User: The target is a DUF1484 family protein from Enterobacterales.

Target sequence: MTDTHATPADSTITIFRDLIASLPFAQLDDIQLCDLGAIAAESVEGLCHGLHYLGDTLQNDVELPQESLSQLGACLNATAHLIPALLEMCEQAERHVRTVTTVSDAPFTTQ

Starting minibinder: SLEEILEFIESKAKRRVEGSGYSKDMKKAVYAAVMYSTLMTLAEENGYSIEKIVKLLKEVQKLIEEFIEELEEEEEN

Modelled complex:
Amino acid sequence: MTDTHATPADSTITIFRDLIASLPFAQLDDIQLCDLGAIAAESVEGLCHGLHYLGDTLQNDVELPQESLSQLGACLNATAHLIPALLEMCEQAERHVRTVTTVSDAPFTTQ
Amino acid sequence: SLEEILEFIESKAKRRVEGSGYSKDMKKAVYAAVMYSTLMTLAEENGYSIEKIVKLLKEVQKLIEEFIEELEEEEEN
């Protein structure tokens, strides 16, 4: 309950990862899969814009007290958990969509 | 204000899940994804300080937990 790793942020990120891992992709119809894929892609883009902004801030203005460094670390950890989970959501949605499968008979074996 | 920003973020996420026909699990995932990405997009667009981003992130995570809990308690028999 009030455990040693008592940051709600870490719990929420873990819950989000588990939610994505347990989505019933095979039971979603193509419209839902396309929506999910679009939402995942938009979300990754937004997170990457945020990462770019944080990086620019650090390069240009780095008077960060110790508390701000801890806060930055929390932000980076959250982003590091979210991006891979969202990419997996996007990949799984794409994998299950039947009408968007590229029509390549794969003339190359490298695909 | 932080409250106005949080209202905007939550409103956008709720619009993506309301009337959607999504399952509970899909609603949870979509809501969380939109909440996080909207926050980070706004942070870049408006130049939020790192301190402001972290405050908003903590509140967004709390709202996500509340949304998930509400959906899990909506077992209408």

Reply: All structures here, and the binding outcomes judged from them, are computed rather than measured.

User: What does Gly47→Ala + Gln61→His do to the binder?

Reply: Predicted binding is essentially unchanged, so the starting design remains the reference. In a binder loop, Ala47 keeps the backbone hydrogen bond to target Tyr53 and adds packing against it. On binder helix 3, His61 trades contact with target Thr12 for Ser11 and Ile15, including a hydrogen bond to the Ser11 backbone, for no net benefit.

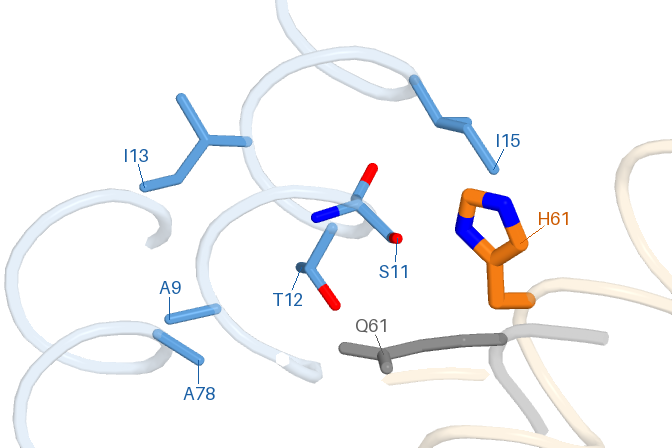
Gln61→His, with the old side chain in gray, the new one in orange and target residues, including Ser11, Thr12 and Ile15, in blue. In every panel, a dashed line is a polar contact in that particular model; the text counts only contacts that most of the models share.

User: What about Met26→Val?

Reply: This variant ranks far better and becomes the reference. On binder helix 2, methionine lies against target Leu28, Gln32 and Leu36, whereas valine meets Pro24 and Leu28. Binder Arg16 also gains a salt bridge to target Asp35, and binder Ser20 a backbone hydrogen bond to target Gln32. The shorter side chain may let these polar groups settle closer to their partners.

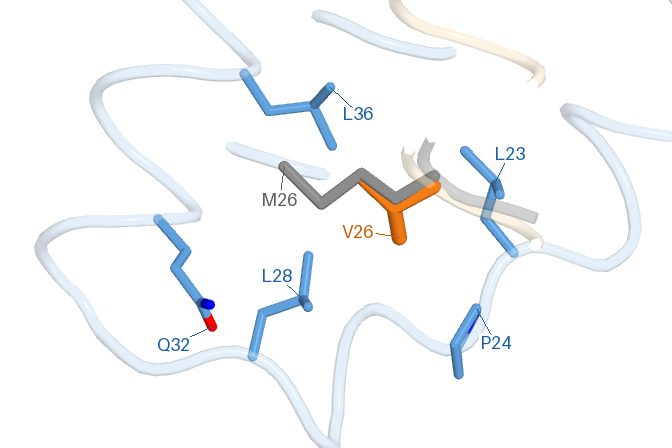
Met26→Val beside target Pro24, Leu28, Gln32 and Leu36.

User: How does Tyr36→Leu + Gln61→Lys fare?

Reply: It is strongly disfavored by the calculation and is dropped. In the reference, binder Tyr36 on helix 2 rests against target Leu82, and binder Gln61 against target Thr12. The variant cannot be placed reliably on the target, so its contacts are unknown. Losing an aromatic ring or introducing a charge could each be costly, but their effects cannot be separated.

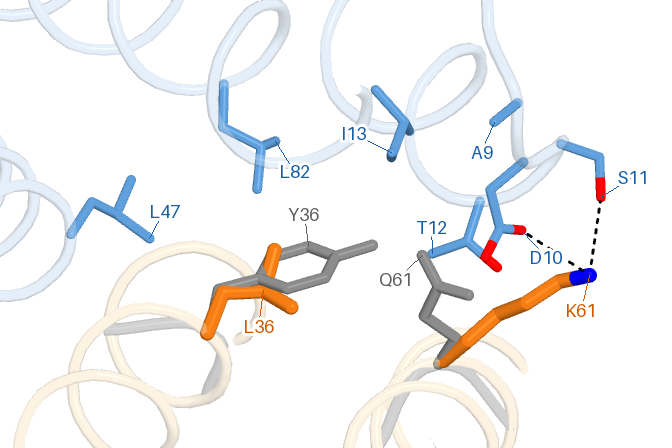
Tyr36→Leu + Gln61→Lys, with target residues including Thr12, Ile13 and Leu82.

User: And Val26→Phe + Gly47→Ile?

Reply: Predicted binding is reduced, and the reference stands. Phe26 spreads beyond valine's partners to target Leu23, Phe25 and Leu36, while binder Ala29 loses contact with that same Leu23. Ile47 touches target Tyr53 but lacks glycine's backbone hydrogen bond. Either mutation could be responsible, and the wider hydrophobic contact does not deliver a better design.

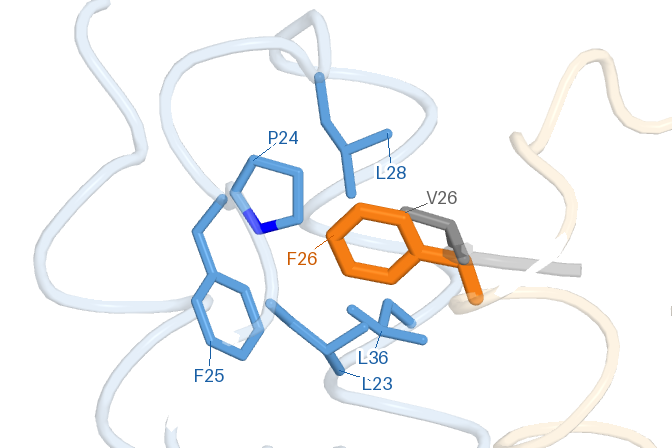
Val26→Phe among target Leu23, Pro24, Phe25, Leu28 and Leu36.

User: What happens with Tyr48→Leu + Leu57→Phe?

Reply: The pair is predicted to stabilize the complex, and both mutations enter the reference. Loop position 48 bonds to target Tyr53 through its backbone with either side chain. On helix 3, Leu57 only grazes target Ala78, while Phe57 reaches Ala9, Ala74, Cys75 and Ala78. Such small residues plausibly leave room for a ring, though this variant alone cannot assign the credit.

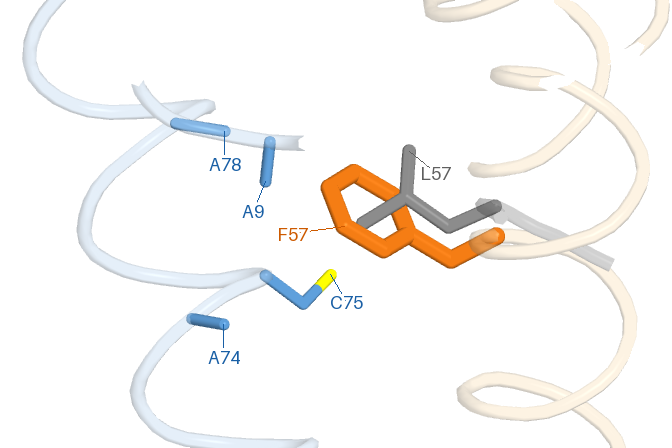
Leu57→Phe with target Ala9, Ala74, Cys75 and Ala78.

User: What is the effect of Ala33→Val?

Reply: It ranks worse, so alanine stays. Ala33, on binder helix 2, sits against target Phe16, while valine contacts target Leu86 instead. The spot may be too tight for a branched side chain, and valine is also generally less suited to a helix.

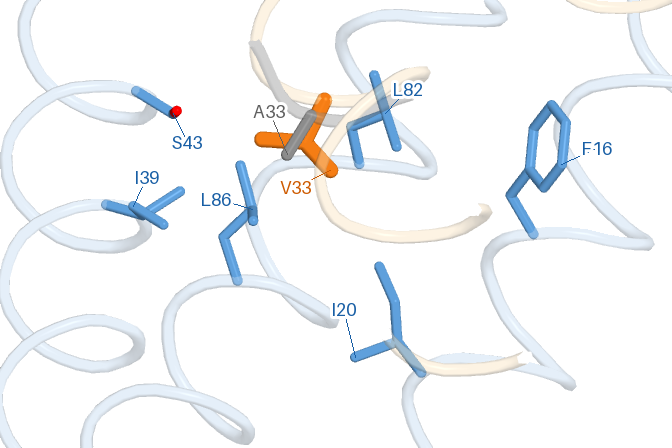
Ala33→Val amid target residues including Phe16, Ser43 and Leu86.

User: Does Thr41→Ala change anything?

Reply: The ranking hardly moves, and the mutation is not kept. Both side chains at this helix 2 position only skim target Gly46, which suggests that threonine contributes little to the interface.

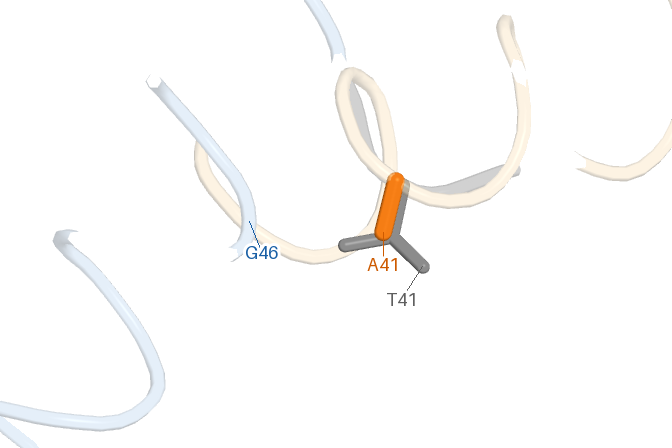
Thr41→Ala near target Gly46.

User: What about the reversal, Leu48→Tyr?

Reply: Predicted binding is unchanged, and the reference keeps Leu48. The hydrogen bond to target Tyr53 persists, as expected for a backbone interaction. Since undoing this half of the earlier pair has no clear cost, Leu57→Phe probably supplies that gain.

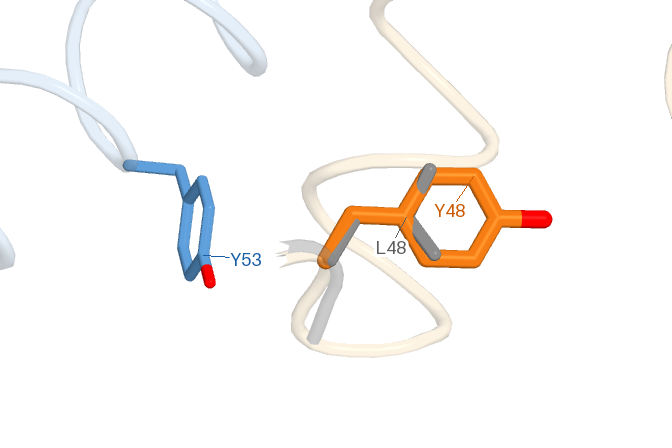
Leu48→Tyr next to target Tyr53.

User: And Leu48→Tyr + Ile50→Val?

Reply: This ranks level with the reference and is not adopted. Position 48 again keeps its backbone bond. On helix 3, Ile50 touches target Leu54, Thr57, Leu58, Leu64 and Leu72, of which the smaller valine retains Leu64 and Leu72. Binder Ile53 picks up target Leu54, perhaps compensating in part.

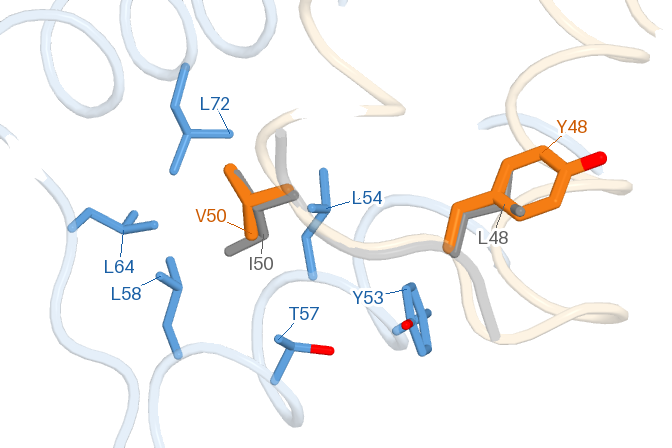
Leu48→Tyr + Ile50→Val with target Tyr53, Leu54, Thr57, Leu58, Leu64 and Leu72.

User: How does Ile53→Val compare?

Reply: The calculation has no clear preference, so Ile53 remains. This helix 3 position switches from target Tyr53 to target Leu54, which binder Met40 now also reaches. One hydrophobic contact seems to substitute for another.

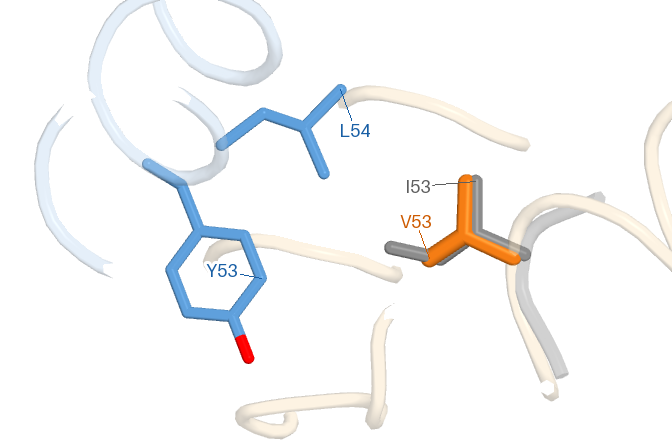
Binder Ile53→Val beside target Tyr53 and Leu54.

User: What comes of Ser37→Gly + Val54→Leu?

Reply: Predicted binding stays about the same, and neither mutation is carried forward. On helix 2, Ser37 packs against target Ser43 and hydrogen-bonds to it, while glycine bonds to it through the backbone. On helix 3, Leu54 adds target Ser68 and Cys75 to valine's Gln71 and Leu72. Binder Ile50 loses target Leu72, however, so gains and losses may cancel.

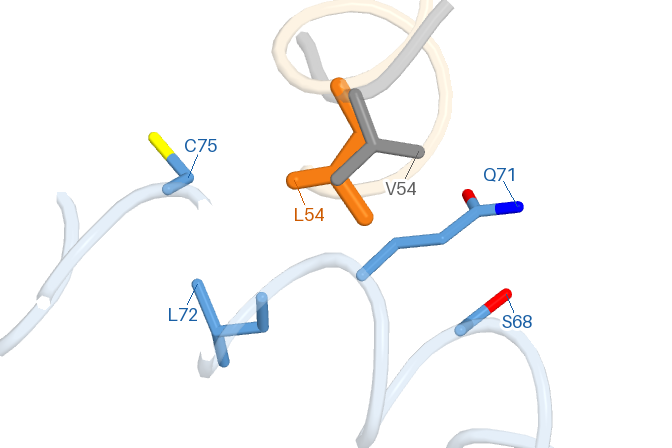
Val54→Leu with target Ser68, Gln71, Leu72 and Cys75.

User: What about Ala43→Leu + Glu51→Val?

Reply: The variant is neither favored nor disfavored, leaving the reference in place. Ala43 on helix 2 scarcely reaches target Tyr53, whereas leucine lies against Gly50, Tyr53 and Leu54. That packing may be offset by the loss of binder Gly47's backbone bond to target Tyr53. Position 51 on helix 3 stays peripheral with either residue.

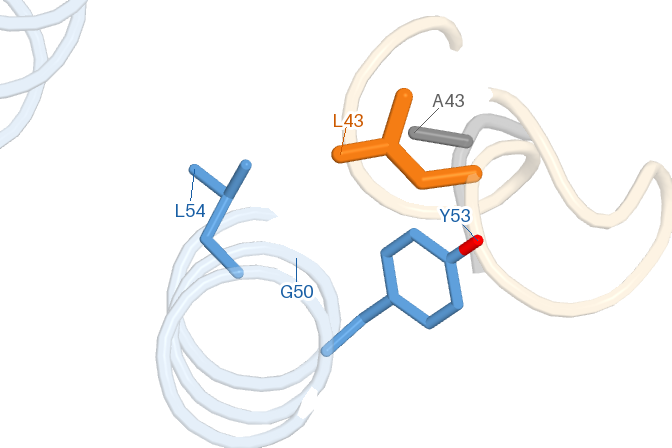
Ala43→Leu beside target Gly50, Tyr53 and Leu54.

User: How does Arg16→Gln + Tyr22→Ile do?

Reply: It is predicted to weaken binding and is set aside. Arg16 on binder helix 1 forms salt bridges with target Asp35 and Glu42 and leans on Ile39, while neutral glutamine merely brushes Ile39. In the binder loop, Tyr22 hydrogen-bonds to target Asp35 and the Gln32 backbone, and isoleucine makes neither bond. Binder Ser20 also loses its bond to target Gln32. Dismantling this polar network is the likely cause, though each mutation's share is unknown.

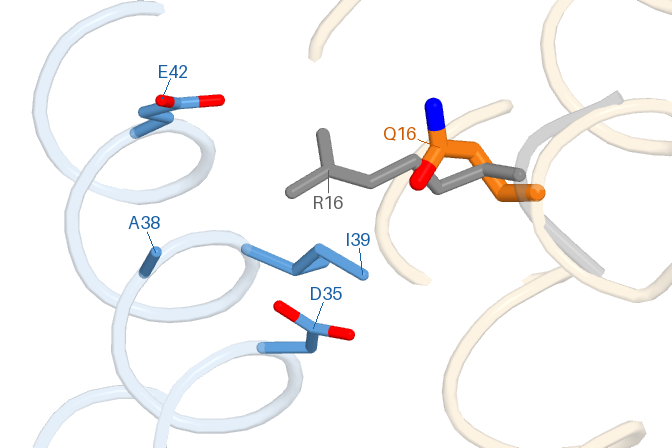
Arg16→Gln with target Asp35, Ala38, Ile39 and Glu42.

User: And Glu44→Ala + Val54→Leu?

Reply: It ranks about even with the reference, which is retained. On helix 2, Ala44 gives up glutamate's hydrogen bond to target His49 but still contacts His49 and Tyr53. Binder Leu54 again adds target Ser68 as binder Ile50 loses target Leu72. The His49 bond appears dispensable, at least in this combination.

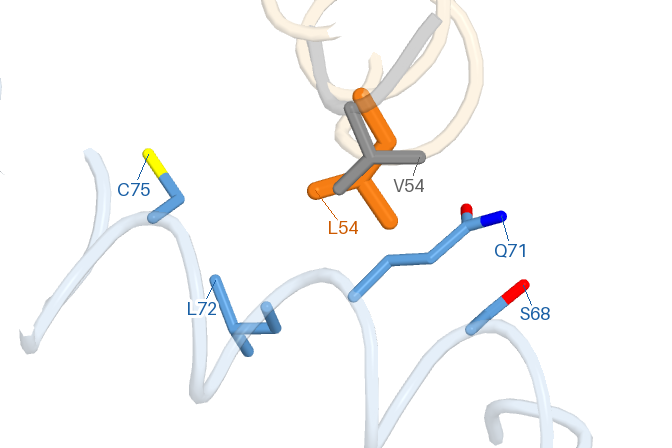
Val54→Leu near target Ser68, Gln71, Leu72 and Cys75.

User: What does Ala32→Ile + Ser37→Gly do?

Reply: Predicted binding is improved, making this the new reference. On helix 2, Ile32 presents a larger hydrophobic side chain to target Phe16, which alanine also contacts. Gly37 loses serine's hydrogen bond to target Ser43 and touches the target only lightly. Elsewhere, binder Tyr36 gains a hydrogen bond to target Thr12 and binder Ile68 meets target Ile15, while some contacts lapse, including binder Phe57 with target Ala9. The helices may be seated a little differently. Ser37→Gly brings no gain when paired with Val54→Leu, but neither of the present mutations appears alone, so the credit goes to the pair.

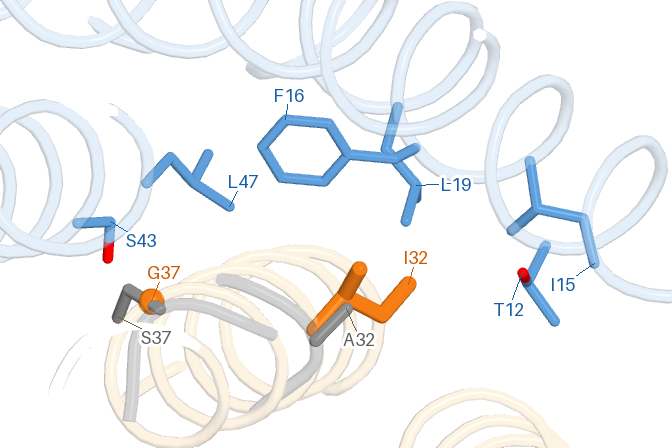
Ala32→Ile + Ser37→Gly with target residues including Thr12, Ile15, Phe16 and Ser43.

User: What about Phe57→His?

Reply: There is no appreciable change in predicted binding, and Phe57 stays. Either ring rests on target Cys75, although with histidine, binder Gln61 loses its hold on target Ala9. A flat ring may matter more here than strong hydrophobicity.

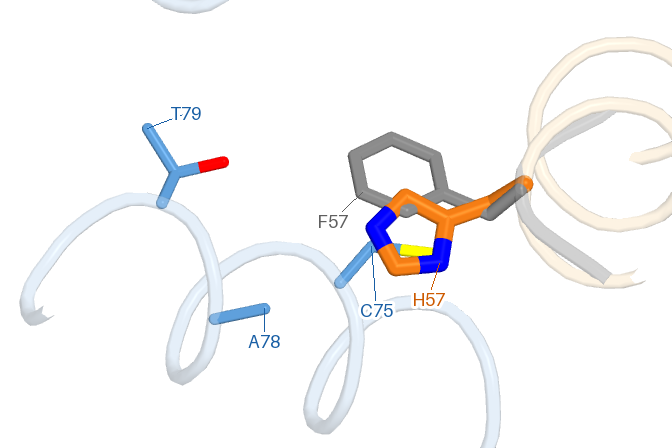
Phe57→His beside target Cys75, Ala78 and Thr79.

User: How does Lys58→Arg + Ile64→Leu compare?

Reply: It ranks about the same and is not taken up. Both are conservative mutations on helix 3. Arg58 has less contact with target Gln71 than lysine does, while Leu64 keeps isoleucine's contact with target Thr12. Preserving charge and hydrophobic character may explain the tolerance.

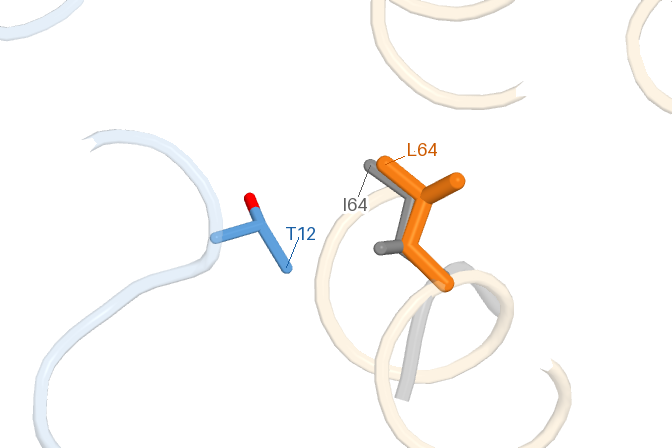
Ile64→Leu next to target Thr12.

User: Which design is best overall?

Reply: The one carrying Met26→Val + Ala32→Ile + Ser37→Gly + Tyr48→Leu + Leu57→Phe. It ranks far better than the start, and its interface is predicted with confidence.

Final sequence: SLEEILEFIESKAKRRVEGSGYSKDVKKAVYIAVMYGTLMTLAEENGLSIEKIVKLFKEVQKLIEEFIEELEEEEEN

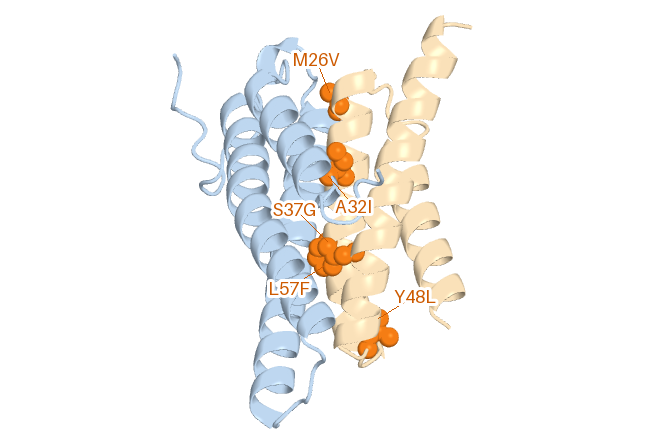
The whole final complex, with the target in pale blue, the binder in pale orange and side chains that differ from the start as orange spheres.

User: What does this target want from a binder?

Reply: The predictions favor a hydrophobic helical face with a polar anchor beside it. In the anchor, binder Arg16 offers positive charge to target Asp35 and Glu42, while Tyr22 and the neighboring loop backbone hydrogen-bond around target Gln32 and Asp35.

On binder helix 2, the calculation favors compact valine at 26, small alanine at 33, and isoleucine at 32, against target Phe16, together with glycine at 37. Binder Tyr36 engages target Thr12, Ile13 and Leu82, and binder Met40 covers target Leu47 and Gly50. On helix 3, aliphatic side chains at 50, 53 and 54 meet a leucine-rich target surface with some freedom in size, and a ring at 57 suits the area around target Cys75. The loop at 47 and 48 holds target Tyr53 through its backbone.

The predictions argue against valine at 33 and against three paired changes: removing Arg16 and Tyr22, putting bulky residues at 26 and 47, and especially Tyr36→Leu + Gln61→Lys. Extra contacts alone often leave predicted binding unchanged, so judge each mutation by what the whole interface gains and loses.